# Designing a minibinder against ATP synthase mitochondrial F1 complex assembly factor 1

The target is ATP synthase mitochondrial F1 complex assembly factor 1, from Pentapetalae.

Target sequence: MKAKLYHLLEHRASECRYFVIPLWRGSGYTTMFIQGLEDYKARGTQAAPYFTVSFYTEFAESKDLVLIRGDVVFTSKLTDSEAKWLLEAAQSFYLNDARYKLVERFNRQTHDFEFKDVLQVLDMPIL

Starting binder: MEKLYKTYDTPPLKGVLPDPYLAGTVRTIVQADNEEELEIYEKELKKFSKAKPSNQLLINPLFFSKKR

Predicted complex (target, then binder):
């Protein structure tokens, strides 16, 4: 991704450390939780995460490029298509201004957050 | 513009996965805007197992409680 977009994502993810997105699976969805590695480690968890997204900034100044690597740990539980979608969705919620308002609400005004609003911005069925 | 995606089987990153998982491989997906960026990924992918990422996000399923 372009360095400017990464810096926006990094800033927003540091301000709003948690979010939830749907992963669509047939007739329904699994709610997926997004957090930073430091928050994950602070819980003392021994289990591996399902999907990780790693950012490398070594080319940010020289090439205006931040490298993005998504790792699927459990290939029996997450397909390449699902991993691609998670990567796109996570970026869109932190980079799209309208979608980021839902992220802010989740983190700053949690009592006013409704998951149906996430489904609506993704054009998903509200069950 | 649509982004380009490519997948690889790669060694896991140190400091991200618990030690019992470091002996296997992970399915890696990379995201690029063009073919030139994909070539950078192909050259740098072997270094990724040794390089510390600048930032990381984790995405896991939530466990649902039954309603009462």
């Amino acid at each position: 991704m372009k360095a400017k977009l990464y810096h926006l994502l990094e800033h927003r993810a540091s301000e709003c450390r948690y979010f939830v997105i749907p992963l669509w699976r047939g007739s329904g969805y699994t709610t997926m939780f997004i957090q930073g590695l430091e928050d994950y480690k602070a819980r003392g968890t021994q289990a591996a995460p399902y999907f990780t997204v790693s950012f490398y900034t070594e080319f940010a100044e020289s090439k205006d490029l931040v490298l993005i690597r998504g790792d699927v740990v459990f290939t029996s539980k997450l397909t390449d298509s699902e991993a691609k979608w998670l990567l796109e969705a996570a970026q869109s919620f932190y980079l799209n201004d309208a979608r980021y308002k839902l992220v802010e609400r989740f983190n700053r005004q949690t009592h006013d957050f409704e998951f149906k609003d996430v489904l609506q911005v993704l054009d998903m069925p509200i069950l | 513009m649509e982004k380009l995606y490519k997948t690889y089987d790669t060694p896991p990153l140190k400091g991200v996965l618990p030690d019992p998982y470091l002996a296997g491989t992970v399915r890696t997906i990379v995201q690029a805007d063009n073919e030139e960026e994909l070539e950078i990924y192909e050259k740098e992918l072997k270094k990724f197992s040794k390089a510390k990422p600048s930032n990381q996000l984790l995405i896991n399923p939530l466990f649902f409680s039954k309603k009462r």

All structures and outcomes here are computed rather than measured, and real binding may differ.

## The binder's second and third strands

In which direction does Thr7His/Val16Lys/Gln31Phe push binding? Downward, in the prediction, so the starting design remains the current lead. On the binder's second strand, Phe31 gains hydrophobic neighbors, including target Phe51, Ile68 and Leu87, but gives up a hydrogen bond to target Gln91. Binder His7 meets target Asp80, while Lys16 finds no partner. Binder Tyr5 and Thr10 also lose hydrogen bonds, so the polar losses may outweigh the new packing.

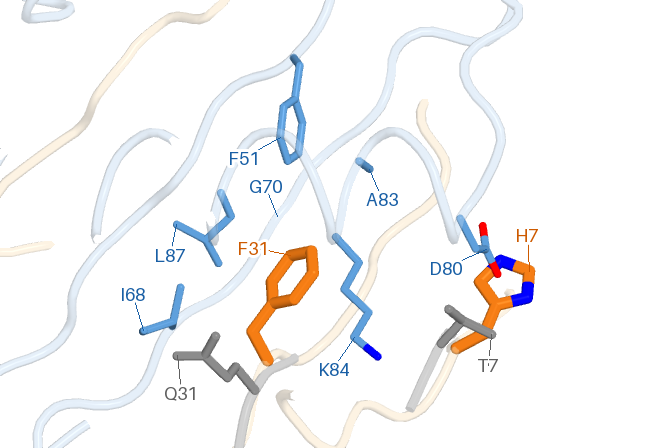
Gln31Phe and Thr7His near target Phe51, Ile68, Asp80 and Leu87, with old side chains gray, new ones orange and target residues blue. In every panel, a dashed line is a polar contact in that particular model; the discussion ignores those that don't recur across predictions.

Would the Tyr21Phe/Phe48Tyr/Leu58Pro variant hurt the binder's grip? No, predicted binding holds steady, and the current lead stays. Binder loop position 21 lets go of target Ala48 and Phe74, while the hydroxyl of helix residue Tyr48 bonds to target Glu58. On the third strand, Pro58 keeps leucine's contacts with target Leu37, Tyr40 and Pro49, which may be why it is tolerated.

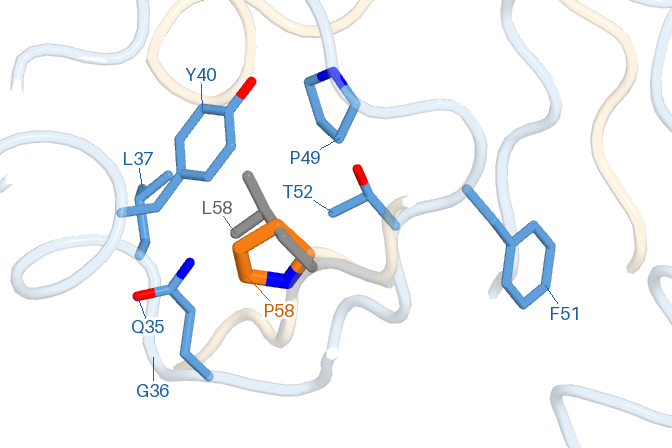
Leu58Pro beside target Gln35, Leu37, Tyr40 and Pro49.

Should Tyr21Phe/Tyr41Phe/Asn60Phe go into the next round? It is optional, since modelled binding seems unaffected, and it is not kept. Binder positions 41 and 60 lose side-chain hydrogen bonds to the target backbone, and position 21 again disengages. In possible compensation, Phe41 reaches target Arg69 and Phe60 reaches target Gln35, Tyr40 and Ala48.

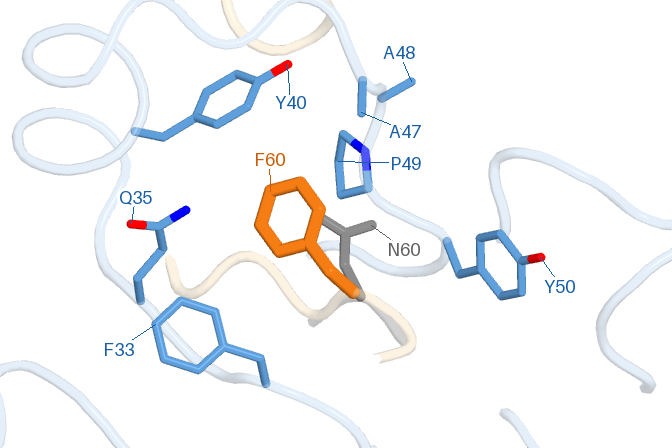
Asn60Phe among target Phe33, Gln35, Tyr40 and Pro49.

Which way does Tyr21Ile/Gln31Trp/Lys52Tyr move binding? Downward, as computed. Binder Trp31 trades the hydrogen bond with target Gln91 for contact with target Leu87. In the binder's loops, Ile21 disengages and Tyr52 only grazes the target. Losing position 21's contacts is tolerated in other variants, so suspicion falls on the aromatic at 31, though it is not tested alone.

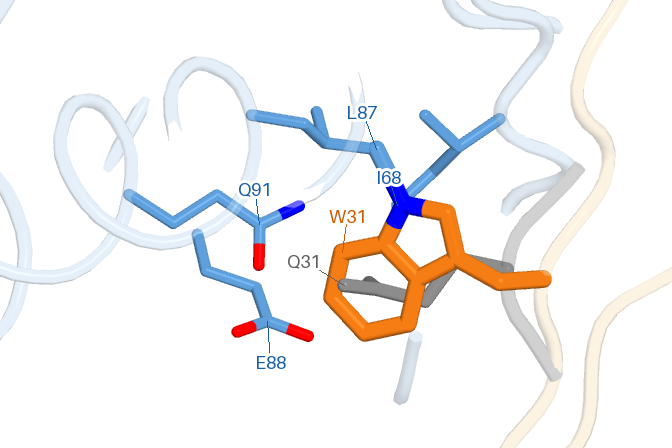
Gln31Trp near target Ile68, Leu87 and Gln91.

Would Thr7Met/Arg27Tyr/Leu57Tyr loosen the binder's hold? Yes, it is expected to weaken binding. Arg27, on the binder's second strand, forms a salt bridge with target Asp80. Tyrosine bonds to the nearby target backbone but cannot replace that charge pairing, a plausible cause of the decline. Binder Met7 rests against the same aspartate and Tyr57 reaches target Ala13, Gln35 and Gly36, without rescuing the variant.

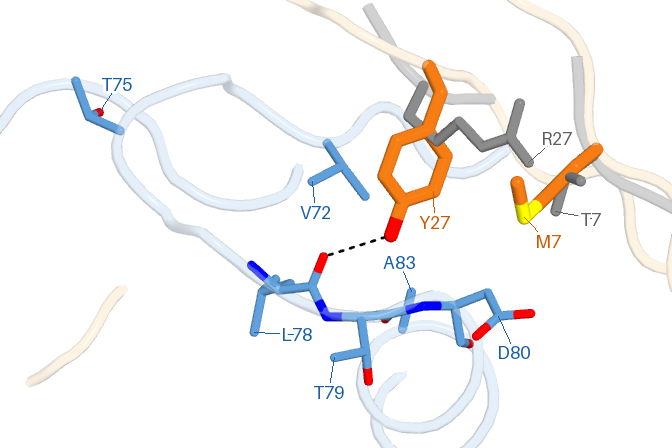
Arg27Tyr and Thr7Met around target Val72, Thr75 and Asp80.

Does Leu13Ile/Asn55Phe/Lys67Ser belong in the next round? Yes, it is predicted to boost binding and becomes the current lead. On the binder's third strand, Asn55 touches only target Phe55. Phenylalanine keeps that backbone pairing and extends to Tyr6, Leu9, Glu10 and Ala13 on a target helix. Covering this surface is the likeliest source of the gain, since binder Ile13 still meets target Arg69 and Ser67 has no lasting contact.

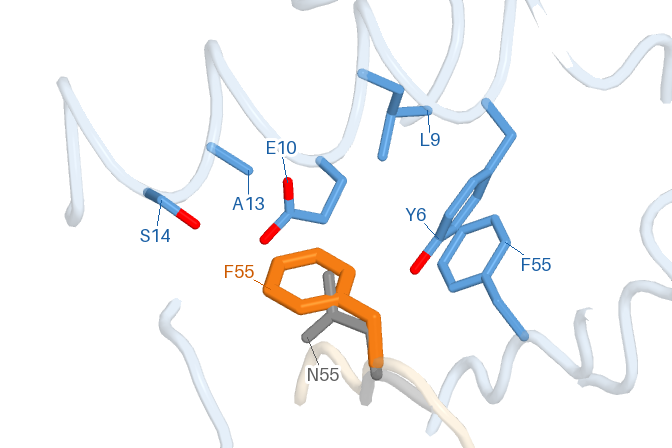
Asn55Phe with target Tyr6, Leu9, Glu10, Ala13 and Phe55.

## Along the strand pairings

In which direction does Leu22Met/Lys47Pro/Asn60Gln push binding? Nowhere: the prediction stays put, as does the current lead. Binder Pro47 removes a salt bridge to target Glu58, Gln60 keeps only its backbone bond to target Phe33, and Met22 stays off the interface. A new backbone bond from binder Gln31 to target Ile68 may offset the losses.

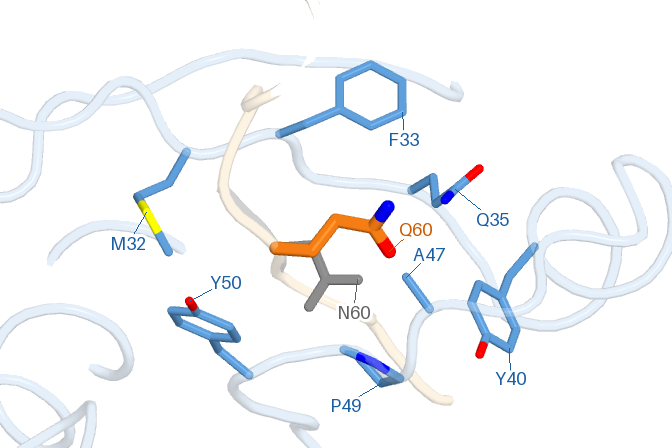
Asn60Gln beside target Phe33, Pro49 and Tyr50.

Would Thr28Glu/Leu58Tyr/Asn60His hurt the grip? No, binding is expected to hold steady, and the variant is set aside. Binder Glu28 exchanges a hydrogen bond to target Asp71 for a salt bridge with target Arg69. Binder Tyr58 adds contact with target Thr52, and His60 bonds to target Gln35 instead of Tyr50. These trades appear to balance.

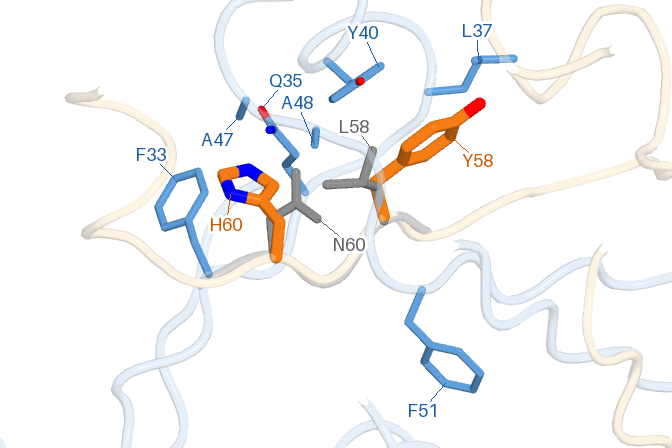
Leu58Tyr and Asn60His near target Phe33, Gln35, Leu37 and Tyr40.

Should Gln56Tyr/Leu62Val/Lys66Thr be carried forward? No, it seems to undermine modelled binding. On the third strand, binder Gln56 hydrogen-bonds to target Ser54 and the backbone of target Leu37, whereas tyrosine merely leans on that leucine. Binder Val62 stays paired with target Thr31, and Thr66 is uninvolved. The lost bonds may matter, as may reduced packing at binder Ile29.

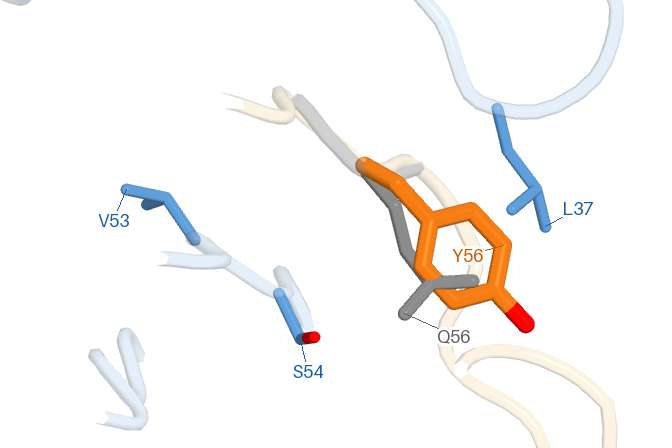
Gln56Tyr with target Leu37, Val53 and Ser54.

Where does Thr7Ile/Asn60Ala send binding? Downward, by prediction. Binder Ile7 still touches target Asp80, while Ala60 cannot bond to the backbone of target Tyr50. Larger replacements at 60 lose that bond without a net penalty, so the local contacts do not explain the result well.

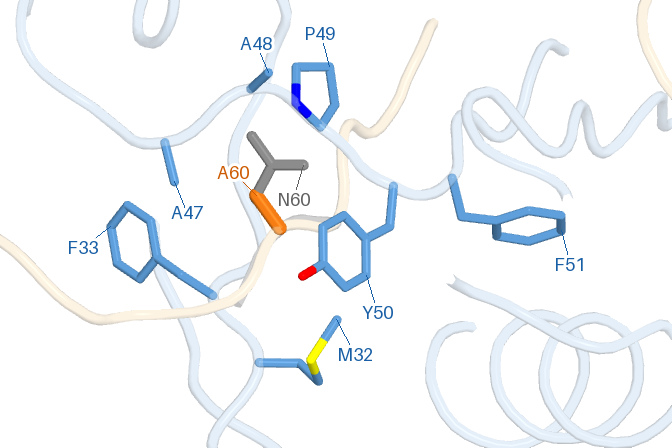
Asn60Ala near target Phe33, Pro49 and Tyr50.

Would Thr28Arg/Ile29Asn/Ile59Met weaken the hold? Yes, computed binding falls. Binder Arg28 puts a positive charge beside target Arg69, and binder residues 10, 11 and 13 lose contact with that arginine. Binder Asn29 gives up packing against target Phe51 and Lys84, while Met59 keeps most of isoleucine's neighbors. Repulsion and lost packing are both plausible causes.

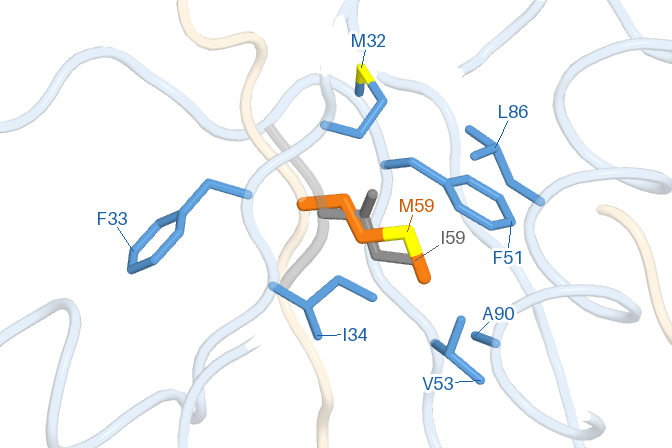
Ile59Met among target Ile34, Phe51 and Leu86.

Should Pro11Glu/Leu58Phe advance? It is optional, as predicted binding is unchanged, and the current lead stands. Binder loop position 11 holds target Arg69 through its backbone, which glutamate also supplies. Binder Phe58 keeps leucine's contacts and adds target Thr52, suggesting that leucine already covers enough of this patch.

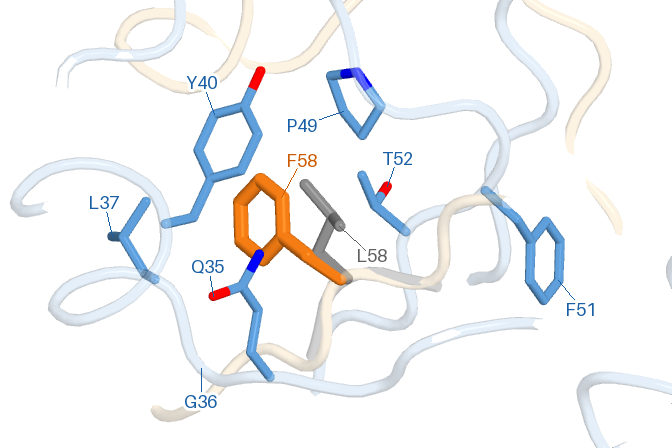
Leu58Phe beside target Leu37, Tyr40, Pro49 and Thr52.

## The binder's helix and the region around target Arg69

Which way does Ile13Val/Phe48Tyr push binding? Neither way in the prediction, so it is not adopted. Binder Val13 still lies against target Arg69, and Tyr48 again adds a hydrogen bond to target Glu58. That bond may do little more than replace bonds to water.

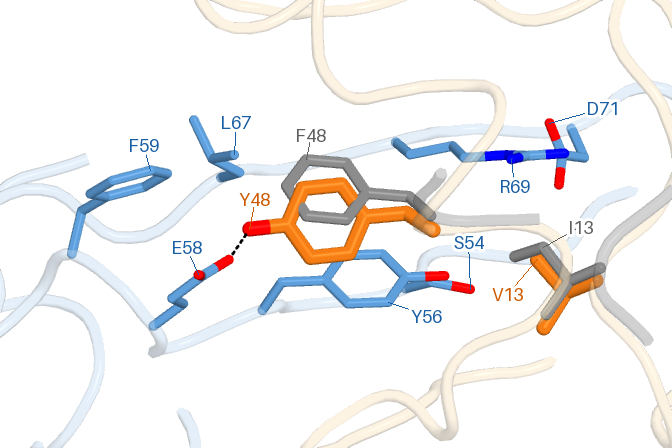
Phe48Tyr and Ile13Val near target Tyr56, Glu58, Leu67 and Arg69.

Would Ile13Trp/Val30Tyr/Ile40Asp hurt the grip? Yes, weaker binding is predicted. On the binder's helix, Asp40 gains a salt bridge with target Lys63 but loses isoleucine's contacts with target Phe59 and Leu67, a greasy surface that probably suits a charge poorly. Bulky binder Trp13 and Tyr30 both press on target Arg69, which loses its hydrogen bonds to binder Thr10 and Pro11.

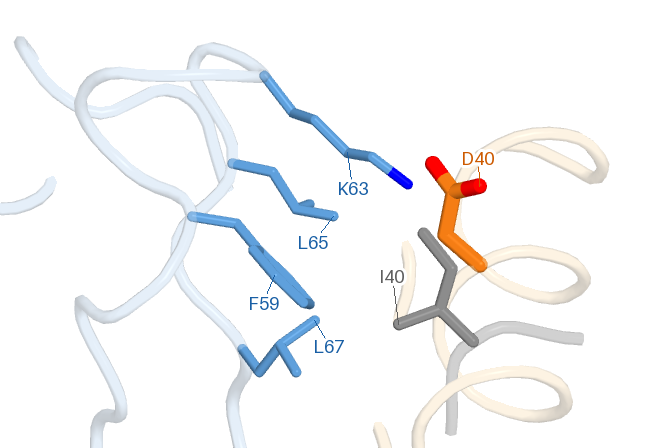
Ile40Asp with target Phe59, Lys63, Leu65 and Leu67.

Should Ile29Gln/Phe48Met go into the next round? Yes, it raises modelled binding and becomes the current lead. Binder Gln29 leaves target Phe51, but its amide bonds to the backbone of target Asp80, a reach the shorter asparagine does not make. Flexible binder Met48 keeps target Tyr56 and Leu67 and adds Arg69. Either substitution could account for the gain.

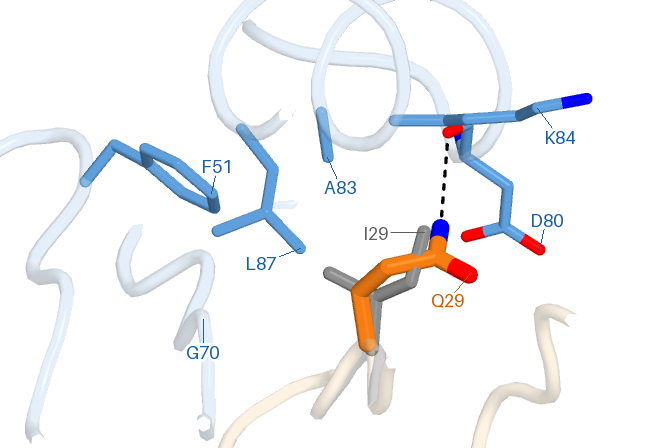
Ile29Gln near target Phe51, Gly70, Asp80 and Lys84.

## Around target Pro49 and Phe51

In which direction does Gln29Trp/Pro53Arg/Leu58Asn push binding? Sharply downward, as predicted, so the current lead stays. Binder Trp29 touches target Asp80 and Ala83 but loses glutamine's side-chain hydrogen bond. Loop residue Arg53 abandons target Ser54 and Tyr56. Binder Asn58 loses target Pro49 and sets a polar amide against target Leu37 and Tyr40. The large drop may be the sum of these losses.

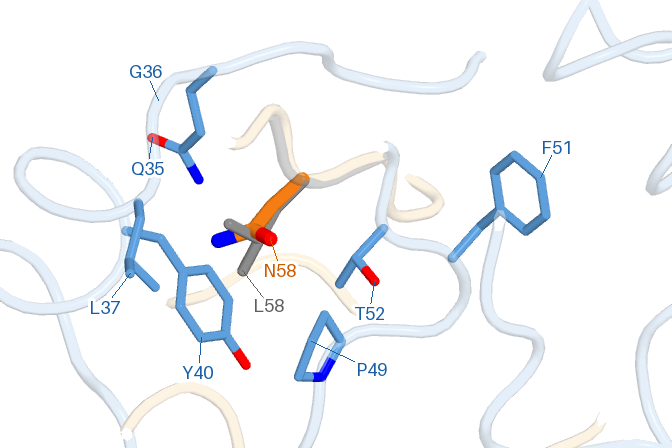
Leu58Asn beside target Leu37, Tyr40 and Pro49.

Would Gln29Ile/Ile59Phe/Pro61Phe loosen the hold? No, it is predicted to tighten it, and the variant becomes the current lead. On the third strand, binder Phe59 keeps target Ile34 and Phe51, exchanges Met32 and Leu86 for Val53 and Ala90, and adds a backbone bond to target Tyr50. Binder Phe61 lies against target Thr30 and Tyr50, while Ile29 regains target Phe51. Better hydrophobic fit and strand pairing may explain the gain, but no substitution is isolated.

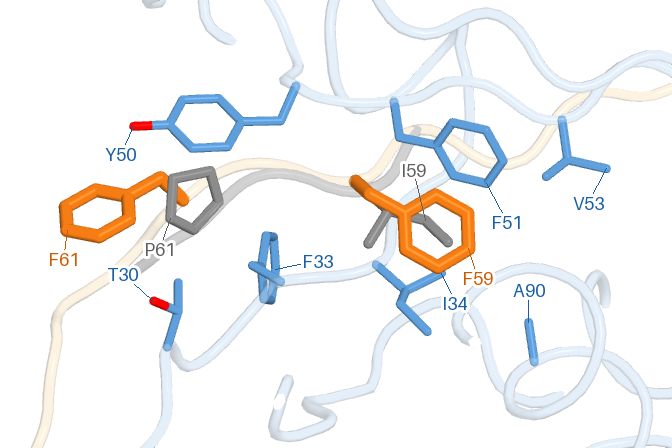
Ile59Phe and Pro61Phe among target Thr30, Ile34, Tyr50, Phe51, Val53 and Ala90.

## The whole interface

This last variant is the best overall, with far better predicted binding than the start. It carries Leu13Ile/Phe48Met/Asn55Phe/Ile59Phe/Pro61Phe/Lys67Ser, with position 29 back at isoleucine.

Final binder: MEKLYKTYDTPPIKGVLPDPYLAGTVRTIVQADNEEELEIYEKELKKMSKAKPSFQLLFNFLFFSKSR

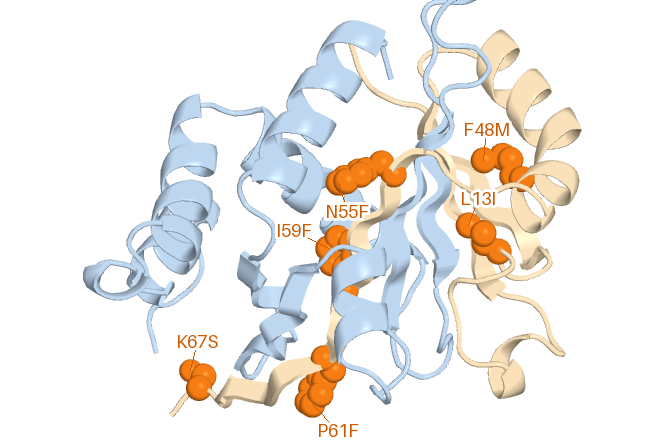
The final complex, with the target pale blue, the binder pale orange and side chains that differ from the start as orange spheres.

The predictions favor a binder whose second and third strands pair with the target's backbone and cover its nonpolar patches. Phenylalanines at binder positions 55, 59 and 61 and methionine at 48 all arrive in improved variants, though always alongside other substitutions. Position 58 accepts leucine, proline or an aromatic ring. Position 29 suits isoleucine or glutamine, and position 60 tolerates several side chains at least as large as asparagine.

They also favor keeping the binder's polar partnerships: Arg27 with target Asp80, Gln31 with target Gln91, and Gln56 with target Ser54. Judging from the variants predicted to bind less well, the binder should avoid a positive charge at 28, aspartate at 40, asparagine at 58, asparagine or tryptophan at 29, aromatics at 31, and replacement of Thr7 or Pro53.